Scientist: How does an antibody grip a surface where greasy side chains sit among amides and carboxylates? That is the problem posed by this patch of helices and loops on the RCK C-terminal domain of YidE, a putative transport protein from Escherichia coli O157:H7.

The target is QQHESSRTNGGALIKTINIRVENPNLHDLAIKDVPILNGDKIICSRLKREETLKVPSPDTIIQLGDLLHLVGQPADLHNAQLVIGQ

The starting Fv is VH: EVQLLESGGGLVQPGGSLRLSCAASGFTLSKYWMSWVRQAPGKGLEWVSSINFVGGPTYYADSVKGRFTISRDNSKNTLYLQMNSLRAEDTAVYYCARLMTGRAKSKGDLPVWGQGTTVTVSS VL: QAVLTQPASLSASPGASASLTCTLRSGYDVGSQPVYWYQQKPGSPPQYLLRYQSDSDKQQGSGVPSRFSGSKDASANAGILLISGLQSEDEADYYCMIEVGSAEVFGGGTKLTVL

Predicted starting complex, target first:
């Protein structure tokens, strides 16, 4: 289930969203190897897998069904939803 | 060596049902995201349904939701598509496909299409 | 309104090059995921040609000649299939595909006629 919140930092709008990994081609990739997550536009601050919540690193492997807590601007988060899932 | 073979197509009246089968050989079907893709006569390719290899969730195009059910029998290495409440617009060649094989570096797994089975929905 | 748009037809001479485009609808970003390409000849199932994310992240299908290559035009928001040194057997329908979450989304296809 998606959860969205908003914060303002220096006049820029930053939002958070929870996105479930539904794209099968992202299964078993490190976060750094997922183009939309490898950069300075989106930060993956938490990963939830089977009720276990953890703080990921760029080397953390994501899997289908993971719930990713993403932080970024609305347009970037929208692109992430289109690629990754709901 | 890797093959997908569809069967179960045929002529059916509107409102009828058919079950398509897809026998996989040369790979373990349960380890892959598997899909059905159809092609109406003279038209393009249309994704119909997929089944997830993690936990088995299923996904459907809006045009078939509530009418079609994808499933698999891992012991028989076979994928199924149960088609109910068939309509004329469901007339197509139905392909079993393994299209999402992962993006891990240097993986040898490639997309595979079956030969197709024809479904004709007509009075 | 289609997510992927391909021209319905394209003609080119033997020996020339054909550039087949697959344009993503506004709101999608071609840089965000790989573009897949399939070839289909009359009476046959589709066959995988290649996928292209970037020059460092691409895959060629088994037995697919190197004269088939993928690229992207970011300014046009499009994936591109380039076929160089066109041969008569390249006459076929060509489909692009992208992943949208769990969905596999196809373009409408381009019929390539070689002369």
């Amino acid at each position: 289930q998606q959860h969205e919140s908003s914060r303002t930092n220096g006049g820029a709008l930053i939002k958070t969203i929870n996105i479930r990994v539904e794209n099968p081609n992202l299964h078993d990739l490190a976060i750094k190897d997922v183009p939309i997550l490898n950069g300075d536009k989106i930060i993956c601050s938490r990963l939830k897998r089977e009720e276990t919540l953890k703080v990921p690193s760029p080397d953390t492997i994501i899997q289908l069904g993971d719930l990713l807590h993403l932080v970024g601007q609305p347009a970037d988060l929208h692109n992430a939803q289109l690629v990754i899932g709901q | 060596e890797v093959q997908l073979l569809e069967s179960g197509g045929g002529l059916v009246q509107p409102g009828g049902s058919l079950r398509l089968s897809c026998a996989a050989s040369g790979f373990t079907l349960s380890k892959y995201w598997m899909s059905w893709v159809r092609q109406a006569p003279g038209k393009g390719l249309e994704w119909v349904s997929s089944i997830n290899f993690v936990g088995g969730p299923t996904y459907y195009a809006d045009s078939v939701k509530g009418r079609f059910t994808i499933s698999r029998d891992n012991s028989k290495n076979t994928l199924y598509l149960q088609m109910n409440s068939l309509r004329a617009e469901d007339t197509a060649v139905y392909y079993c496909a393994r299209l999402m094989t992962g993006r891990a570096k240097s993986k040898g797994d490639l997309p595979v299409w079956g030969q197709g089975t024809t479904v004709t929905v007509s009075s | 309104q289609a997510v992927l748009t391909q021209p319905a037809s394209l003609s080119a001479s033997p020996g020339a090059s054909a550039s087949l485009t697959c344009t993503l609808r506004s709101g999608y970003d071609v840089g965000s995921q790989p573009v897949y390409w399939y070839q289909q000849k009359p009476g046959s199932p589709p066959q995988y040609l290649l996928r292209y994310q970037s020059d460092s992240d691409k895959q060629q299908g088994s037995g697919v000649p190197s004269r088939f290559s993928g690229s992207k035009d970011a300014s046009a928001n499009a994936g591109i299939l380039l076929i160089s040194g066109l041969q008569s057997e390249d006459e076929a329908d060509y489909y692009c595909m992208i992943e949208v979450g769990s969905a596999e989304v196809f373009g409408g296809g381009t019929k390539l006629t070689v002369l």

Colleague: Every structure here, and every gain, loss or tie, is a computational estimate rather than a measurement. HC and LC mark the antibody's heavy and light chains, each numbered sequentially, and unprefixed residues are the target's. Each trial modifies the best design so far, the reference.

Scientist: LC S32, in CDR-L1, grazes I36 and V83. Is LC S32L a stronger or weaker binder than the start?

Colleague: Much stronger, by prediction, and it becomes the reference. Leucine packs against P35, I36, N79 and V83, probably filling a largely nonpolar patch that serine cannot cover. Nearby contacts shift, and LC E99 loses its hydrogen bond to N25.

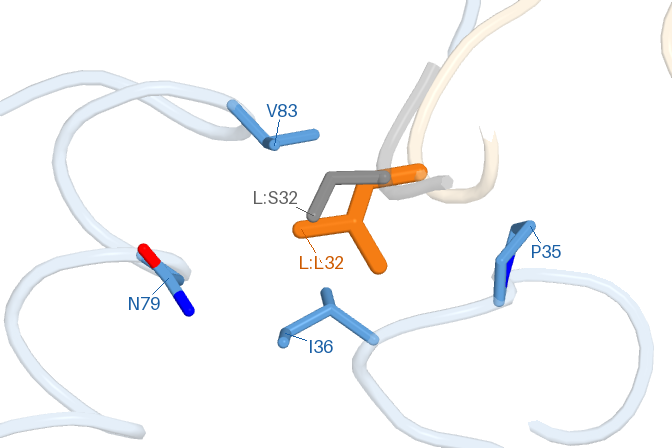
LC S32L beside P35, I36, N79 and V83, with the old side chain gray, the new one orange and target residues blue. The close-ups each come from a single predicted structure, whose polar contacts are dashed; some don't hold up in repeat predictions, and the text doesn't count them.

Scientist: HC Y59 brushes E22, HC R103 rests on L29, and LC P34 on N25. Where does a variant with HC Y59I, HC R103V and LC P34Q stand?

Colleague: Far behind the reference in predicted binding. No reliable pose emerges, so contacts cannot say which substitution is responsible.

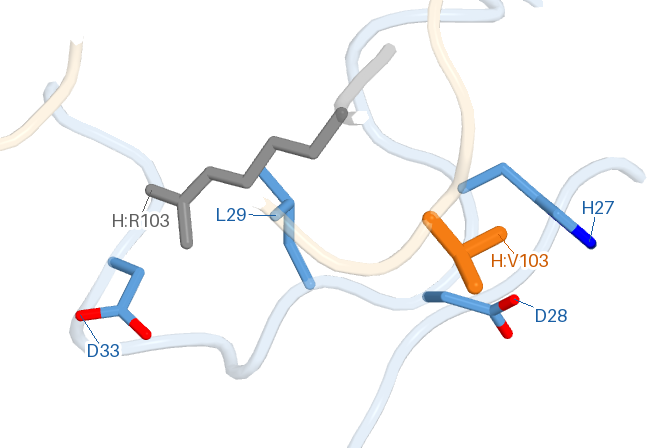
HC R103V overlaid on the reference pose, near H27, D28, L29 and D33.

Scientist: True or false: HC Y59R alone, replacing that CDR-H2 tyrosine beside E22, weakens predicted binding.

Colleague: True, severely. The antibody has no dependable placement, despite putting a positive charge near a carboxylate. The tyrosine ring may help shape the binding surface.

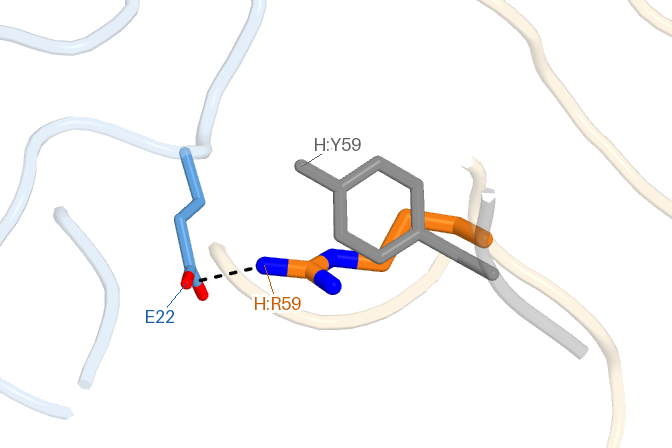
HC Y59R beside E22.

Scientist: In CDR-L3, LC G101 hydrogen-bonds backbone to backbone with L82 and V83, while LC S102 touches E22. LC G101W with LC S102G: gain, loss, or wash?

Colleague: A large predicted loss, without a trustworthy pose. Tryptophan may obstruct the close backbone approach, or the new glycine may loosen the loop.

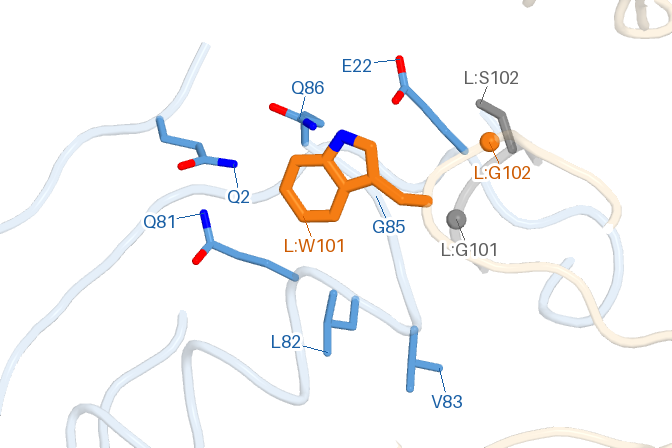
LC G101W and LC S102G overlaid on the reference pose, near E22, L82 and V83.

Scientist: HC T101 skims P24, and LC D57, in CDR-L2, has no steady partner. Is it correct that HC T101F with LC D57R outperforms the reference?

Colleague: Correct, as modelled, and both carry forward. The arginine hydrogen-bonds to the backbone of D33, while the phenylalanine still only skims P24. HC G102 gains a backbone bond to P24, and HC R103 leaves L29. A positive charge plausibly suits the acidic neighborhood, but neither substitution is tested alone.

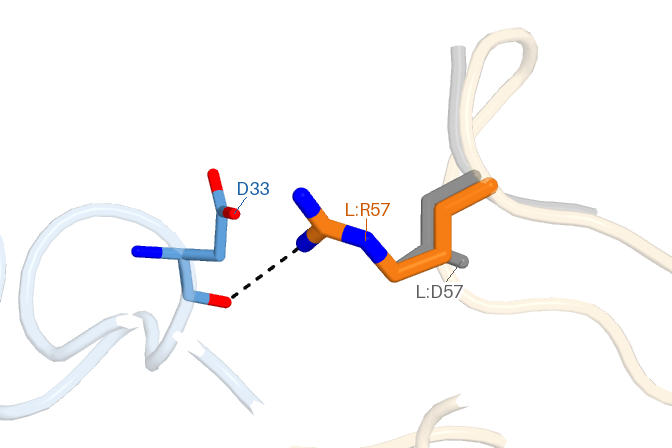
LC D57R beside D33.

Scientist: HC F53 lies against H27 and L64. LC E99 contacts N23 and P24, with a backbone hydrogen bond to N23. Is HC F53W plus LC E99D stronger or weaker?

Colleague: Much weaker in the prediction, with the pose unresolved. Both look conservative, but a larger ring or shorter acid could spoil a close fit.

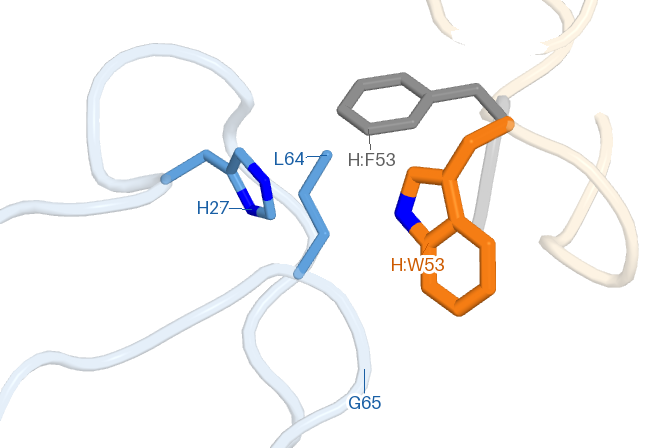
HC F53W overlaid on the reference pose, near H27, L64 and G65.

Scientist: HC N52 just reaches L64, and LC Y28 leans on L82. Where does HC N52S with LC Y28L stand?

Colleague: Behind the reference, as computed. Both new residues keep the same partners, so contacts don't explain the drop.

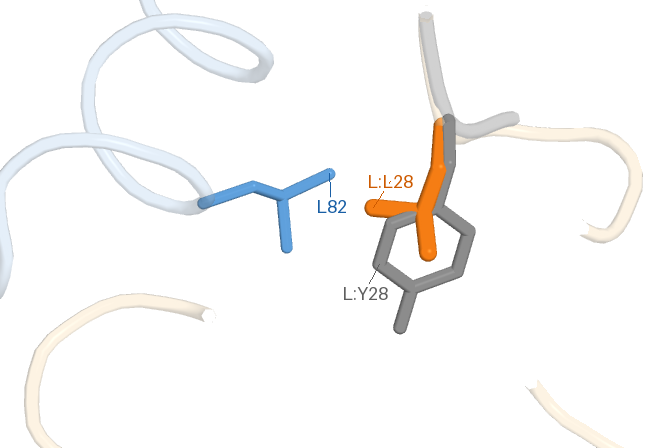
LC Y28L beside L82.

Scientist: LC Q33 grazes V83, and LC P34 sits against N25. True or false: LC Q33G with LC P34H binds less well.

Colleague: True, far less well by prediction, and no pose is convincing. Adding glycine while removing proline may leave CDR-L1 too flexible.

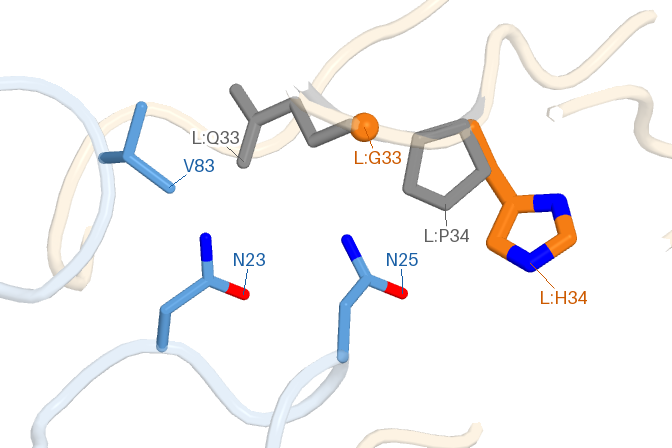
LC Q33G and LC P34H overlaid on the reference pose, near N23, N25 and V83.

Scientist: HC W33, in CDR-H1, spans E22, P24 and L64. Quick check on HC W33S: gain, loss, or wash?

Colleague: A predicted loss. Serine keeps only P24. HC N52 picks up E22 and L64, and HC M100 settles onto P24, but these apparently cannot replace the broad ring.

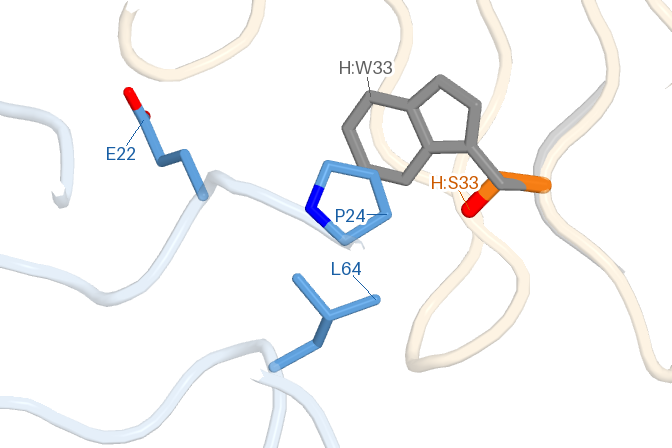
HC W33S with E22, P24 and L64.

Scientist: Back to LC Q33, at the edge of V83. Is it correct that LC Q33W outperforms the reference?

Colleague: Incorrect; it is predicted to underperform badly. There is no reliable pose to inspect, though the double ring may be too large here.

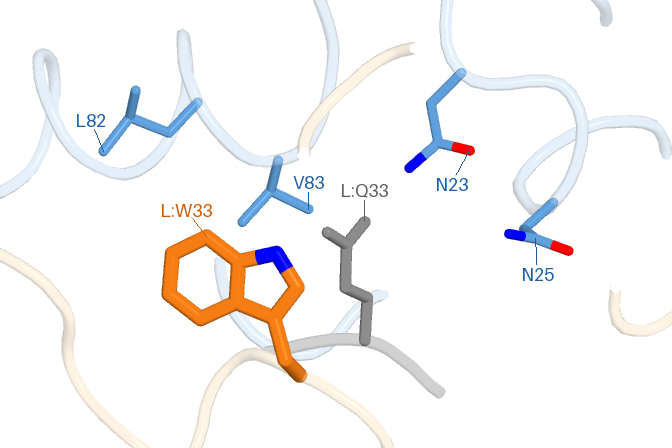
LC Q33W among N23, N25, L82 and V83.

Scientist: HC G102, in CDR-H3, bonds to the backbone of P24. Is HC G102A stronger or weaker?

Colleague: Neither; it is modelled about on par, so the reference stays. Alanine gives up that bond and packs against N25, perhaps an even trade.

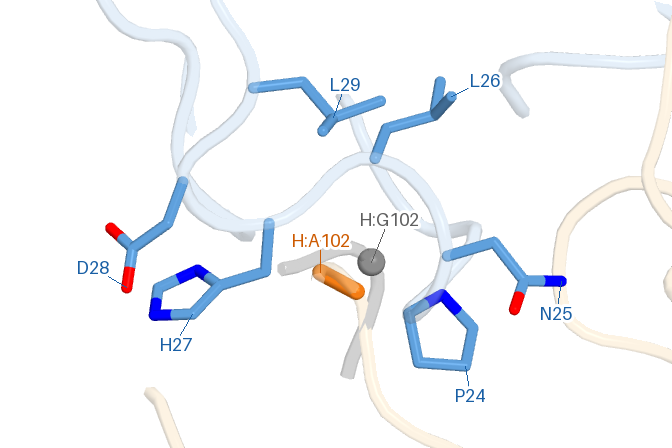
HC G102A beside the target stretch from P24 to L29.

Scientist: HC L99 presses on P24, and LC G31 brushes P35. Where does HC L99F with LC G31A stand?

Colleague: Behind the reference in predicted binding. Alanine still brushes P35, but the new phenylalanine has no steady contact, and HC F101 packs against P24 instead. A ring may fit HC position 99 poorly, though the pair confounds that reading.

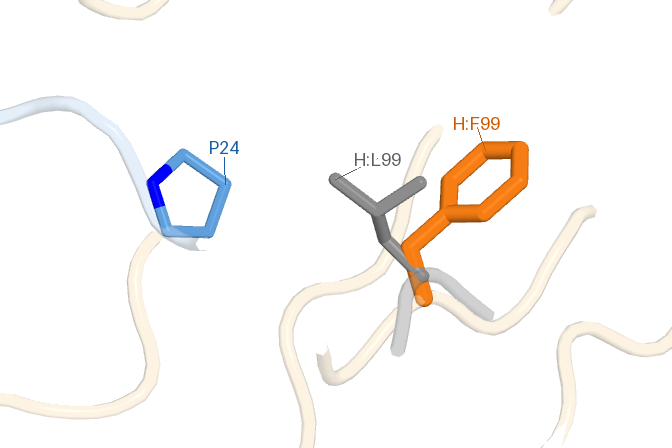
HC L99F beside P24.

Scientist: HC W33 covers E22, P24 and L64, HC G102 bonds to P24, and LC Y28 meets L82. True or false: combining HC W33M, HC G102D and LC Y28M weakens binding.

Colleague: True, by a wide computed margin, with no settled pose. Removing two aromatic rings could hurt, as could forcing a charge against the target's backbone.

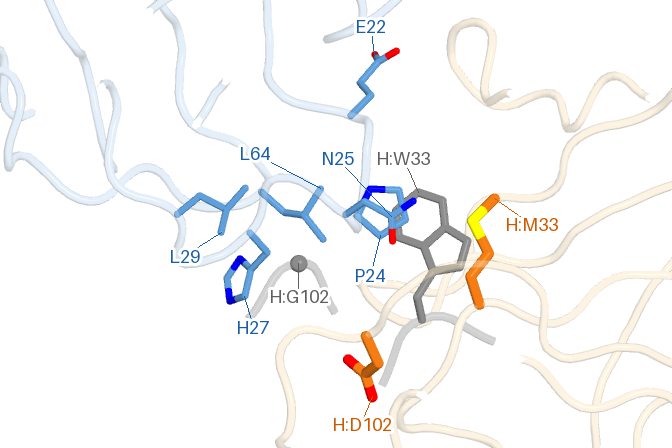
HC W33M and HC G102D with E22, P24, N25 and L64.

Scientist: LC G27 skims N79 and L82, while LC Y28 and LC V100 pack against L82. LC G27Y, LC Y28M and LC V100M: gain, loss, or wash?

Colleague: A predicted wash, so none is kept. LC Y27 skims N79, LC M28 loses steady contact, and LC M100 holds L82. A new backbone bond between HC G102 and N25 may compensate.

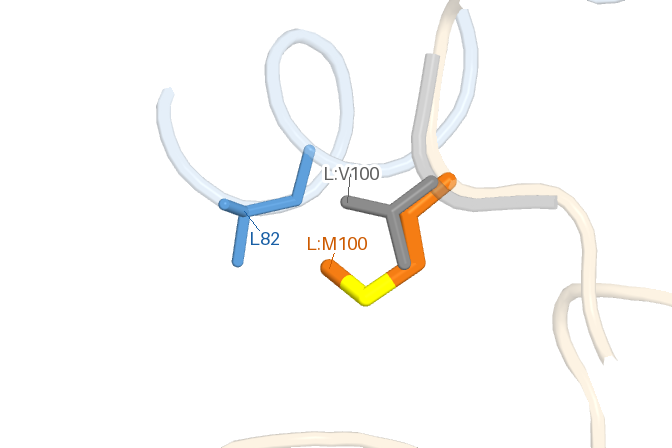
LC V100M beside L82.

Scientist: HC N52 grazes L64, HC M100 grazes P24 and N25, and HC R103 now rests on D28. Is it correct that HC N52Y, HC M100T and HC R103K together outperform the reference?

Colleague: Incorrect; predicted binding falls sharply. Tyrosine packs against L64 and bonds to its backbone, threonine meets P24, and lysine keeps D28. However, HC V54 loses L64, HC G102 its bond to P24, and LC L32 its contact with P35. Those losses may outweigh the local gains.

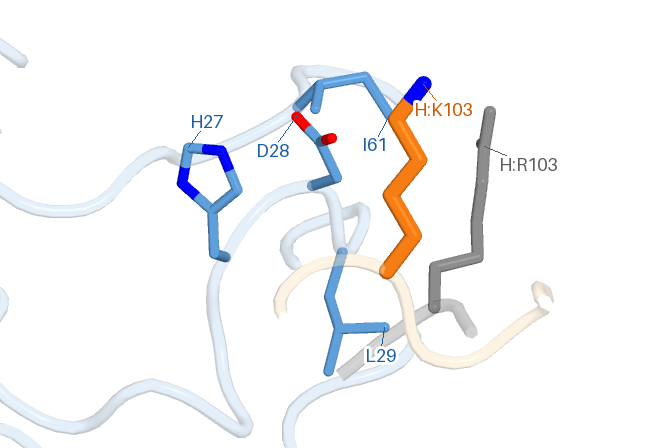
HC R103K with H27, D28, L29 and I61.

Scientist: HC L99 sits on P24, which HC F101 only brushes, and LC Q33 just reaches V83. Is the variant with HC L99V, HC F101T and LC Q33F stronger or weaker?

Colleague: Stronger, by prediction, and it becomes the reference. Valine keeps P24, the restored threonine meets H27, and phenylalanine covers L82 and V83. A single ring may fit that hydrophobic patch where tryptophan cannot, although the credit belongs to the combination.

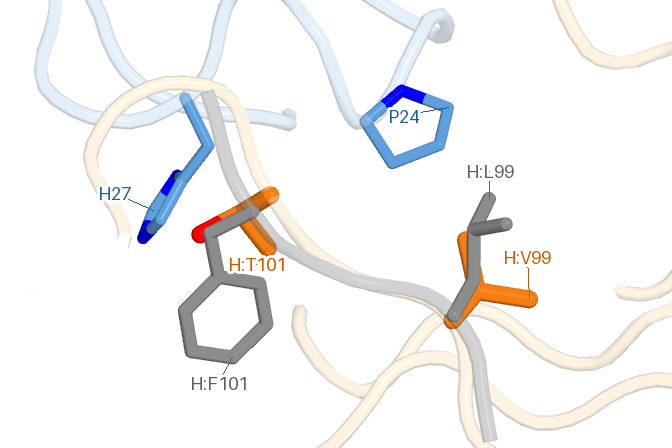
HC F101T and HC L99V with P24 and H27.

Scientist: HC M100 skims P24 and N25, and HC L110 has no steady partner. LC E99 contacts P24 and N25 and keeps its backbone bond to N23. Where do HC M100E, HC L110I and LC E99N together stand?

Colleague: About level with the reference, as modelled, so they are not adopted. Asparagine retains the N23 bond and adds one to N25 but leaves P24, possibly a balanced exchange. Contacts at both HC positions are unchanged.

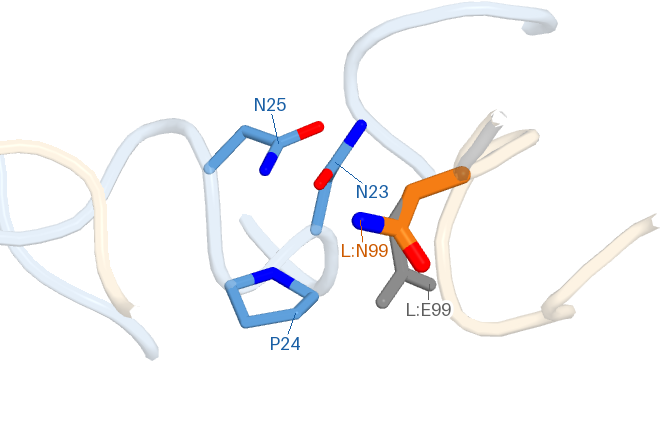
LC E99N with N23, P24 and N25.

Scientist: HC N52 brushes L64, LC R57 now lies on L29, and LC G101 bonds to the backbone of L82. True or false: HC N52G, LC R57H and LC G101L together weaken binding.

Colleague: True, greatly so in the prediction, and the pose is uncertain. Crowding at LC position 101 is again a suspect, though never isolated.

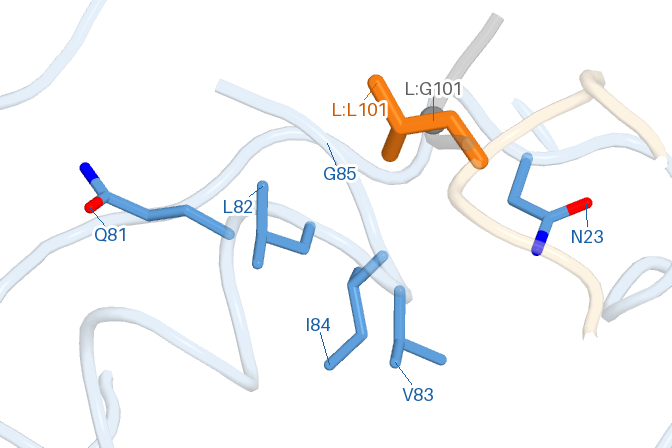
LC G101L near N23, L82, V83 and G85.

Scientist: Which design comes out best overall?

Colleague: The one carrying HC L99V, LC S32L, LC Q33F and LC D57R. It is predicted to bind far better than the start, with a confidently modelled interface.

Its sequence is VH: EVQLLESGGGLVQPGGSLRLSCAASGFTLSKYWMSWVRQAPGKGLEWVSSINFVGGPTYYADSVKGRFTISRDNSKNTLYLQMNSLRAEDTAVYYCARVMTGRAKSKGDLPVWGQGTTVTVSS VL: QAVLTQPASLSASPGASASLTCTLRSGYDVGLFPVYWYQQKPGSPPQYLLRYQSDSRKQQGSGVPSRFSGSKDASANAGILLISGLQSEDEADYYCMIEVGSAEVFGGGTKLTVL

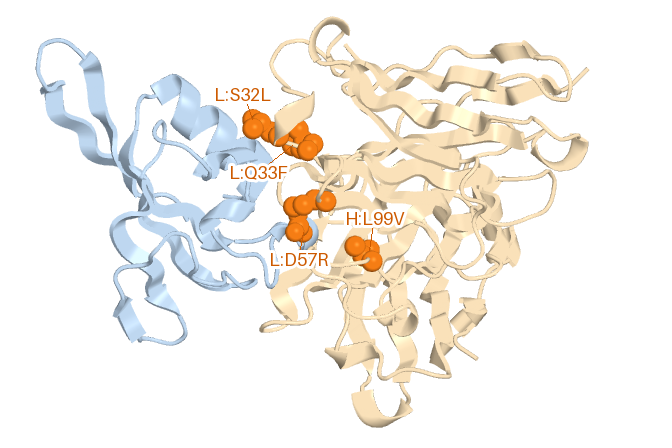
The final complex, with the target pale blue, the binder pale orange and side chains that differ from the start as orange spheres.

Scientist: So what does this target want from a binder?

Colleague: The predictions favor hydrophobic cover on its helices, most clearly LC L32 against P35, I36, N79 and V83, joined by LC F33, LC Y28 and LC V100 around L82. Around E22, P24, H27 and L64, they favor aromatic HC W33 and HC Y59, and less certainly HC F53 and an aliphatic residue at HC position 99.

The preferred design also supplies hydrogen bonds: LC Y36 to N25, LC E99 to N23, and the backbones of HC G102 to P24 and N25 and of LC G101 to L82. HC R103 and LC R57 lie along D28 and L29.

The predictions argue against tryptophan at LC position 33, serine at HC position 33 and arginine at HC position 59. From combined substitutions only, they also discourage replacing LC P34 or enlarging LC G101. A new contact seems worthwhile only if the rest of the interface can accommodate it.